Scientist: The target is the hemerythrin-like metal-binding domain-containing protein from Chromatiaceae, possibly just one domain of it.
Target sequence: MASSVAWRNRWLLGIDRLDLEHCELIELFNRVVEADPDPGRTAGTTTPTPINHRVETEQLARLEVLIEALRRHFRAEEEFLSSIGYPNYPEHMSEHALHLAELVDLLRRLKIGQEKDQLQRIDDEDLMFMRNWLVNHIAEEQRVARYYFEQLGVGATGDDRGVRYSALPRSGASAAEPPSDLP
Starting binder, a 63-residue minibinder: MVRKEIKEIFKEHFALTFEDIEELEELAKFFGELYNSSKDSDALIVGYAIKEYLDRVKDIKKK

Predicted structure:
Amino acid sequence: MASSVAWRNRWLLGIDRLDLEHCELIELFNRVVEADPDPGRTAGTTTPTPINHRVETEQLARLEVLIEALRRHFRAEEEFLSSIGYPNYPEHMSEHALHLAELVDLLRRLKIGQEKDQLQRIDDEDLMFMRNWLVNHIAEEQRVARYYFEQLGVGATGDDRGVRYSALPRSGASAAEPPSDLP
Amino acid sequence: MVRKEIKEIFKEHFALTFEDIEELEELAKFFGELYNSSKDSDALIVGYAIKEYLDRVKDIKKK
């Protein structure tokens, strides 16, 4: 059974915009896994979706939100990669395009089931696929951060010409980090 | 999930053509025709990936 992902401070790139987006994506994925019947739901107070589909309907809606957040994040990341001249830029874009297409295909299959009053939960294999992809994506972005900071001269030669840009990871982040990170 | 062979074909051609709208449109057509002849769902997904990417590229090149 797929499980939620706890944020890890070792995933911070030191690039505030991307760090915030990665944190948001983790939170949105966790909402898909933990699809909770409307927390404010009380019996008989609304015209409900049939009870046997309430969880599946909520999970579908959360998947849609995650997909749109991924689309926005991929667009922003691709613009960033282009702006810094990242040499593996086309490979990144192709991986983004493939993952997005696989998720959109999952969404379409679920919606077909919904139209037939046979909406199903996302199965564990698909959830594990989504989880592993997201975690691996975030981890792989360390290469992007290394390239970026080397272009700025930060830590590349040990020559710190007083570089004090707001590239430090704690800016705007709400991370309460424990001192230990295991790989 | 898209099979490894199909992913590799896509990634190689994509890397060569990633900002060439005409070539990406031809690549999407290739995967669409492959789907029509083989009913290979992976070809359909890859064709869709190219179309999603083209929307982003067209927005960037509008500038």
Structures and outcomes here are all computed, not measured: each edit is judged on a modelled complex and how favorable its interface looks. For the first round, is binding to the target predicted to go down after A15G, F18W and D59P together?

Colleague: Yes, it is predicted to go down, and by a lot. In the starting binder, F18 sits in the loop after helix 1 and lies against the target's Y89 and P90. A15 on helix 1 lightly meets P90, and D59 on helix 3 comes near R75. The variant gives no placement reliable enough to read new contacts from. One plausible reason is P59, since proline fits poorly inside a helix, but the three edits can't be separated. The starting binder stays the reference.

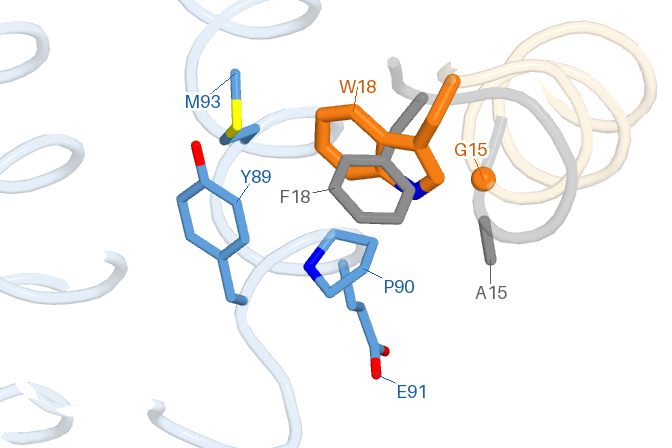
Close-up of F18W and A15G, with the old side chains gray, the new ones orange and the target's Y89, P90, E91 and M93 blue. In every panel, a dashed line is a polar contact in that particular model; the text follows the consensus of the predictions, so the two can differ.

Scientist: Any predicted binding penalty from K11T, A15P, Y53P and R56Y?

Colleague: Yes, a plain penalty is predicted. On helix 1, K11 rests on the target's E95, while T11 only grazes E91 and S94, and P15 loses the light touch on P90. On helix 3, Y53 covers M93, but P53 merely brushes A97. R56 lies along R75 and forms a salt bridge, a pairing of opposite charges, with E78. Y56 keeps R75 but loses that pairing, probably because tyrosine is uncharged. E52 picks up a salt bridge with R75, and F18 loses P90. No single edit can be blamed, and the reference stands.

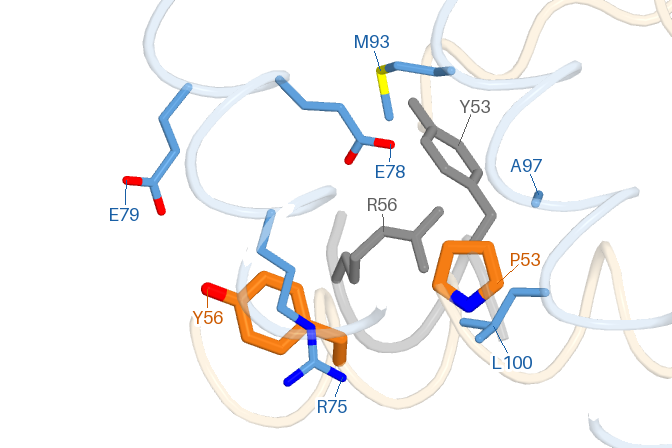
Close-up of R56Y and Y53P, with the target's R75, E78, E79, M93, A97 and L100.

Scientist: Imagine a version that differs from the reference only by E52I. How would its predicted affinity compare?

Colleague: Higher than the reference, by a plain margin. E52, on helix 3, pairs its charge with the target's R71. I52 gives that up and nestles against A97, L100 and A101 instead. The likely reason is that a greasy side chain suits this nonpolar patch better than a charged one. This edit is alone, so the gain belongs to it. E52I is carried forward, and the reference now has I52.

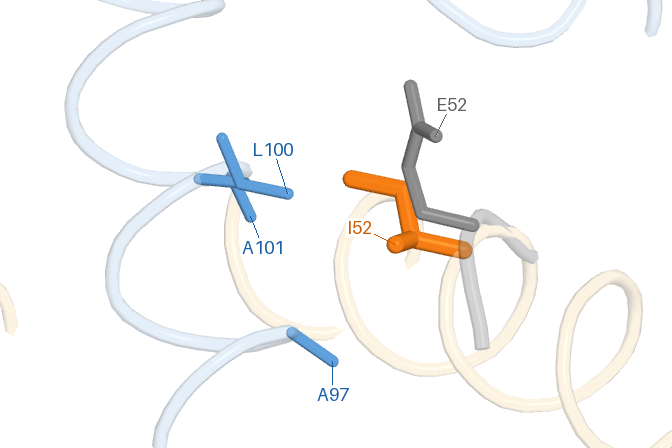
Close-up of E52I, the old binder laid onto the new pose, with the target's A97, L100 and A101.

Scientist: How do Y48F, K51E, I52M and R56E alter the predicted interaction, all on helix 3?

Colleague: It is strongly diminished in the prediction. In the reference, Y48 covers the target's A101, V104 and D105, I52 fills in against A97, L100 and A101, and K51 has no lasting contact. R56 pairs with E78 despite lying close to R75, which carries the same charge. The variant's placement is too uncertain to show what replaces these. E56 may well repel E78, though that is only one of four edits. The reference is unchanged.

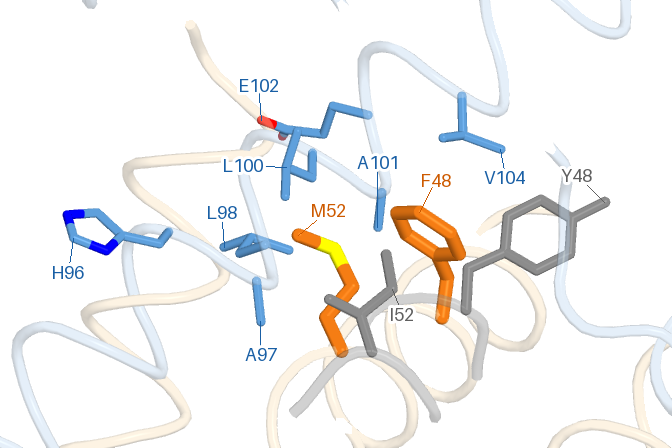
Close-up of Y48F and I52M, the variant laid onto the earlier design's pose, with the target's H96, A97, L98, L100, A101, E102 and V104.

Scientist: And after F10H, F18S and Y48F, is the predicted binding going down?

Colleague: Yes, far down. F10, on helix 1, sits against the target's S94 and L98. H10 ends up by S82, G85 and Y89 as the whole pose shifts. S18 loses P90 and M93, while F48 keeps all of Y48's contacts. At the binder's start, M1 loses F129 and V2 loses E102, including a hydrogen bond made by V2's backbone. I60 gains Y89. Perhaps the more polar histidine suits L98 less well than phenylalanine, but the edits came together. The reference holds.

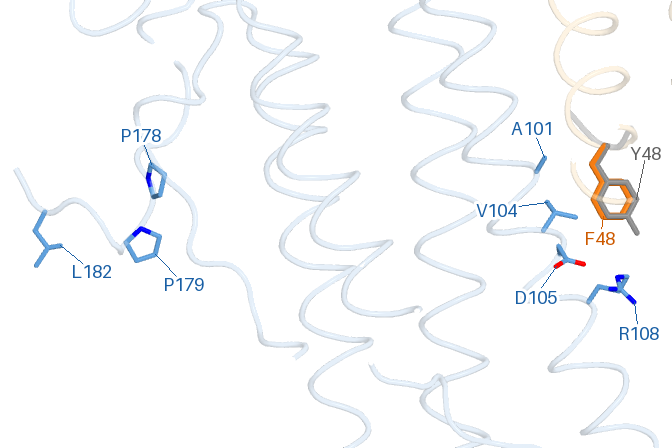
Close-up of Y48F, with the target's A101, V104, D105, R108, P178, P179 and L182.

Scientist: Does the set F10Y, A15K, F18G and K63Q carry a predicted binding penalty?

Colleague: None; it's a plain bonus in the prediction. Y10 stays against the target's S94 and L98, and its side chain adds a hydrogen bond to the backbone of S94. K15 just reaches E91. G18 gives up P90 and M93, but E19 and Y53 now cover P90. Q63, in the tail, touches nothing, as K63 did. Tyrosine's hydroxyl may help by adding polarity to a ring that already fits, though the credit can't be divided. All four edits join the reference.

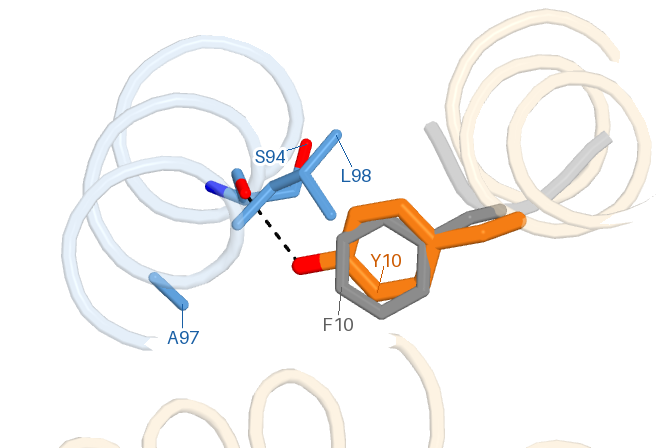
Close-up of F10Y, with the target's S94, A97 and L98.

Scientist: Take the new reference and change only Y53P, V57A and D59Q. How does the predicted affinity compare?

Colleague: Much lower than the reference. All three sit on helix 3. Y53 covers the target's P90, M93 and S94, V57 skims M93, and D59 forms a salt bridge with R75. The model can't settle on a placement for the variant, so the new contacts are unknown. Proline probably disturbs the helix, and glutamine has no charge to offer R75. Which matters more isn't shown. The reference stays.

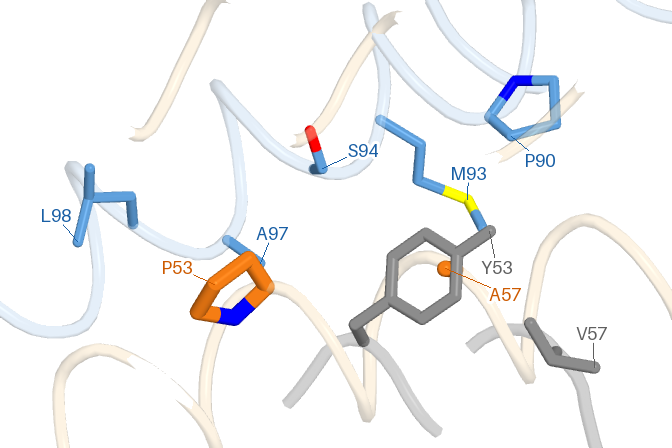
Close-up of Y53P and V57A, the variant laid onto the earlier design's pose, with the target's P90, M93, S94, A97 and L98.

Scientist: What do K11Y, A49G, Y53F and I60V do to the predicted interaction?

Colleague: They weaken it greatly, and the binder is modelled in a different pose. F53 lands on the target's L12 and G14 instead of P90, M93 and S94. A49 had sat snugly on A97 and L98, whereas G49 only grazes F149. Y11 loses the light contacts with E95 and L98, and V60 loses M93. Glycine may loosen helix 3, but the contacts don't reveal which edit moves the binder. Nothing is carried forward.

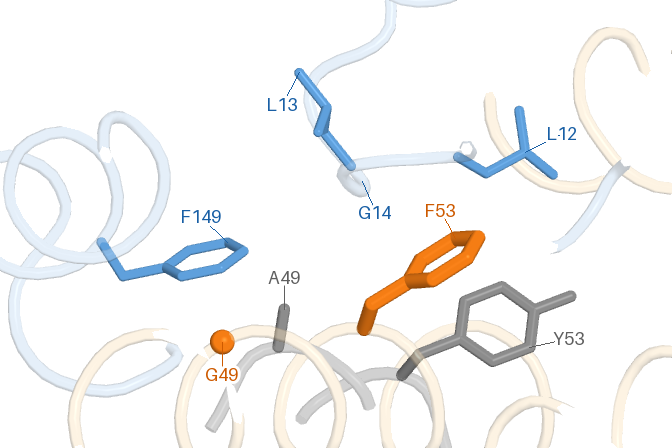
Close-up of Y53F and A49G, the old binder laid onto the new pose, with the target's L12, L13, G14 and F149.

Scientist: With Y10F, F14S, K15M and R56P, does the predicted binding go down?

Colleague: Yes, by a large margin. On helix 1 of the reference, Y10 hydrogen-bonds to the backbone of the target's S94, F14 covers P90, E91 and S94, and K15 lightly meets E91. On helix 3, R56 pairs with E78. The variant has no dependable placement, so its contacts can't be described. P56 is a likely contributor, being uncharged and awkward in a helix, but this round can't isolate it. The reference remains.

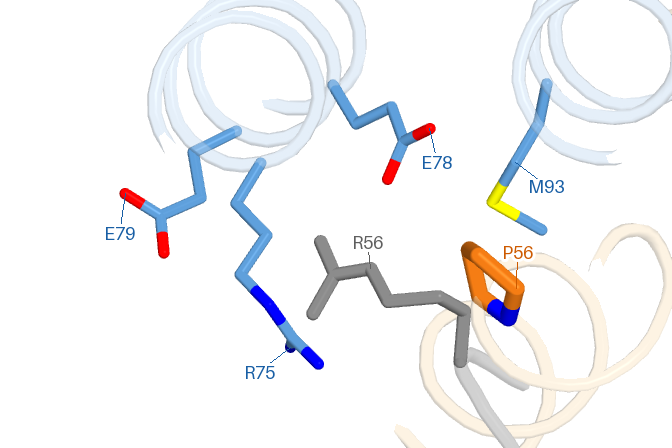
Close-up of R56P, the variant laid onto the earlier design's pose, with the target's R75, E78, E79 and M93.

Scientist: Is there a predicted penalty from F14L, I52V and R56I?

Colleague: Yes, a large one. L14 keeps the target's S94 but loses P90 and E91. V52 keeps A97 but loses L100 and A101. I56 lies against E78 and M93, without the salt bridge to E78 or the contact with R75. E19 and Y53 also come away from P90. The simplest inference is that smaller side chains cover less of the target here, with a lost charge pairing on top. The shares can't be split, and the reference stays as it is.

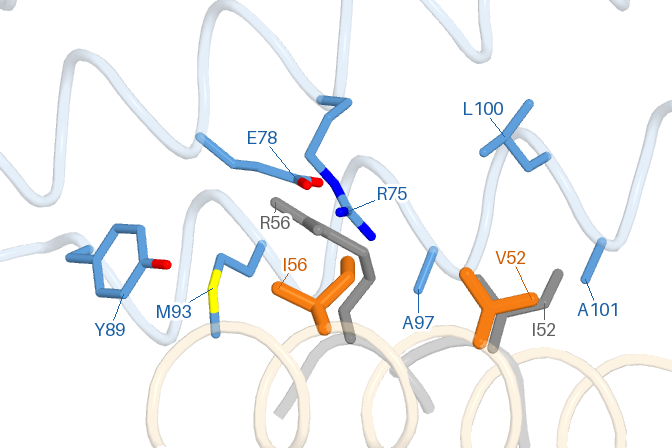
Close-up of R56I and I52V, with the target's R75, E78, Y89, M93, A97, L100 and A101.

Scientist: Picture the reference with Y10I, I45M, V46G and Y53I. Where does its predicted affinity fall?

Colleague: Far below the reference. I10 keeps the target's L98 but loses S94 and the hydrogen bond to its backbone, as expected for a side chain with no polar group. On helix 3, M45 holds the same A101, E102 and D105 as I45, G46 loses a faint touch on L98, and I53 trades P90 and S94 for A97 while keeping M93. Elsewhere, K7 swaps its salt bridge from E102 to E95, F14 leaves S94 and E19 leaves P90. The cause remains shared, and the reference is kept.

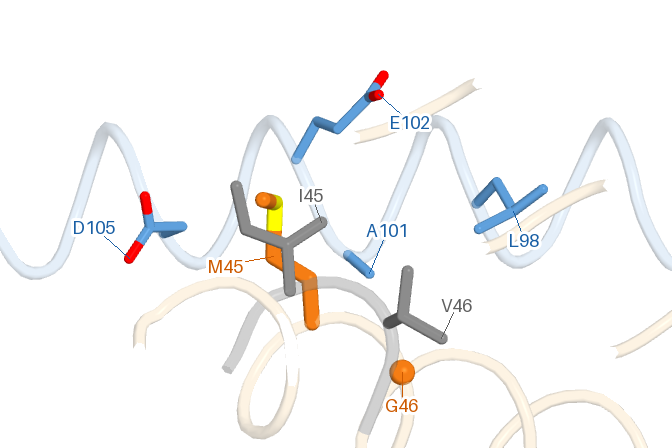
Close-up of I45M and V46G, with the target's L98, A101, E102 and D105.

Scientist: How do L44K, Y48D and Y53H, all on helix 3, change the predicted interaction?

Colleague: They enhance it, by a plain step. H53 keeps the target's P90, M93 and S94, and its side chain adds a hydrogen bond to the backbone of S94. Histidine may suit this spot by being both aromatic and polar. The other two gain no visible contact: K44 only grazes R108, and D48 drops V104 and just touches A101. So the contacts point to H53, without proving it. All three edits enter the reference.

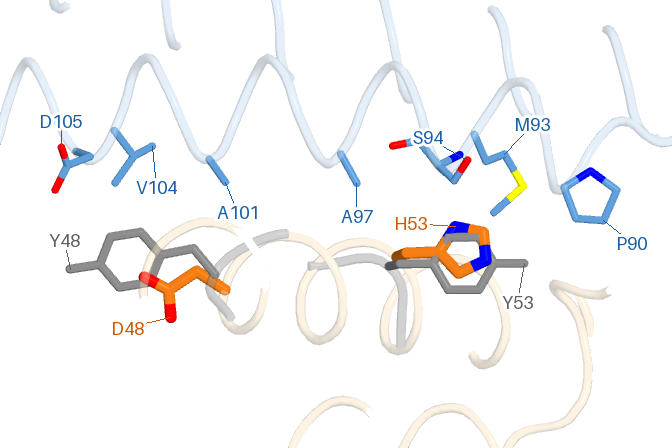
Close-up of Y53H and Y48D, with the target's P90, M93, S94, A97, A101, V104 and D105.

Scientist: Now a single edit at the binder's first residue, M1L. Does predicted binding go down?

Colleague: Yes, and steeply. M1, in the loop before helix 1, lies against the target's E102, D126 and F129. L1 keeps only F129, perhaps because leucine is shorter. R56 gains M93, which doesn't make up for it. The loss belongs to M1L alone, though so large a drop is more than these contacts readily explain. M1 stays in the reference.

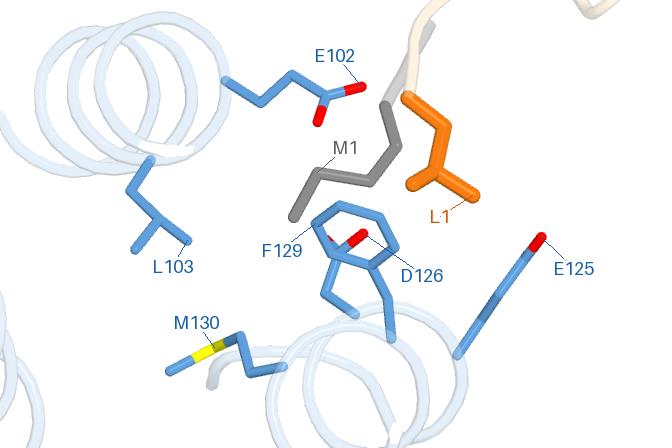
Close-up of M1L, with the target's E102, L103, E125, D126, F129 and M130.

Scientist: Any predicted penalty from K44E on its own?

Colleague: Yes, a plain one. K44 only skims the target's R108. E44 does form a salt bridge with R108, but it also sits close to D105, which is negative too. Repulsion from D105 may outweigh the new pairing. So a gained salt bridge doesn't guarantee a better prediction. The reference keeps K44.

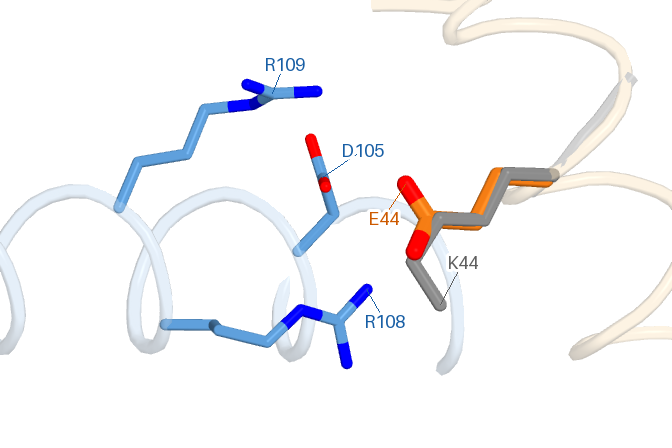
Close-up of K44E, with the target's D105, R108 and R109.

Scientist: And a variant differing from the reference by Y10F, K15F, E19K and H53R: what is its predicted affinity?

Colleague: Much lower. In the reference, Y10 and H53 each hydrogen-bond through their side chains to the backbone of the target's S94, E19 covers P90, and K15 brushes E91. The variant's position is too uncertain to say what takes their place. F10 can't make its side-chain hydrogen bond, which may contribute, but four edits change at once. The reference is unchanged.

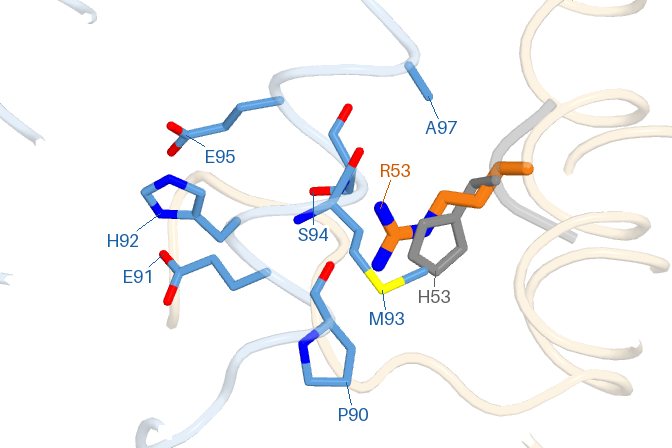
Close-up of H53R, the variant laid onto the earlier design's pose, with the target's P90, E91, H92, M93, S94, E95 and A97.

Scientist: Which design comes out best overall?

Colleague: The reference as it stands, with E52I, then F10Y, A15K, F18G and K63Q, then L44K, Y48D and Y53H. It is predicted to be far better than the start, with a confidently modelled interface. Whether it really binds is unknown.
Final sequence: MVRKEIKEIYKEHFKLTGEDIEELEELAKFFGELYNSSKDSDAKIVGDAIKIHLDRVKDIKKQ

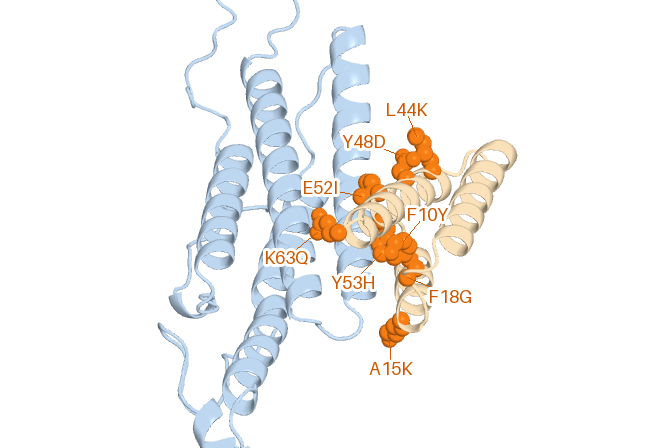
The whole final complex, with the target pale blue, the binder pale orange and the side chains that differ from the start shown as orange spheres.

Scientist: So what does this target want from a binder?

Colleague: The predictions favor a nonpolar core with well-placed polar contacts around it. I52 is the clearest case: a greasy side chain against the target's A97, L100 and A101. Next to it, small A49 fits A97 and L98, and I45 covers A101, E102 and D105. M1 should stay, since even leucine costs a lot.

Around S94, the predictions favor rings that can also hydrogen-bond, Y10 and H53, with F14 alongside. That is less certain, because those edits always came in groups.

For charge, keep R56 facing E78, D59 facing R75 and K7 facing E102. Every set that replaces R56 or D59 does worse, though never with that edit alone. Avoid a negative residue at 44, near D105.

Avoid proline in helix 3: sets with it at 53, 56 or 59 all lose, again in company. Positions 18 and 48 seem not to need a large side chain, as G18 and D48 both sit in the best design.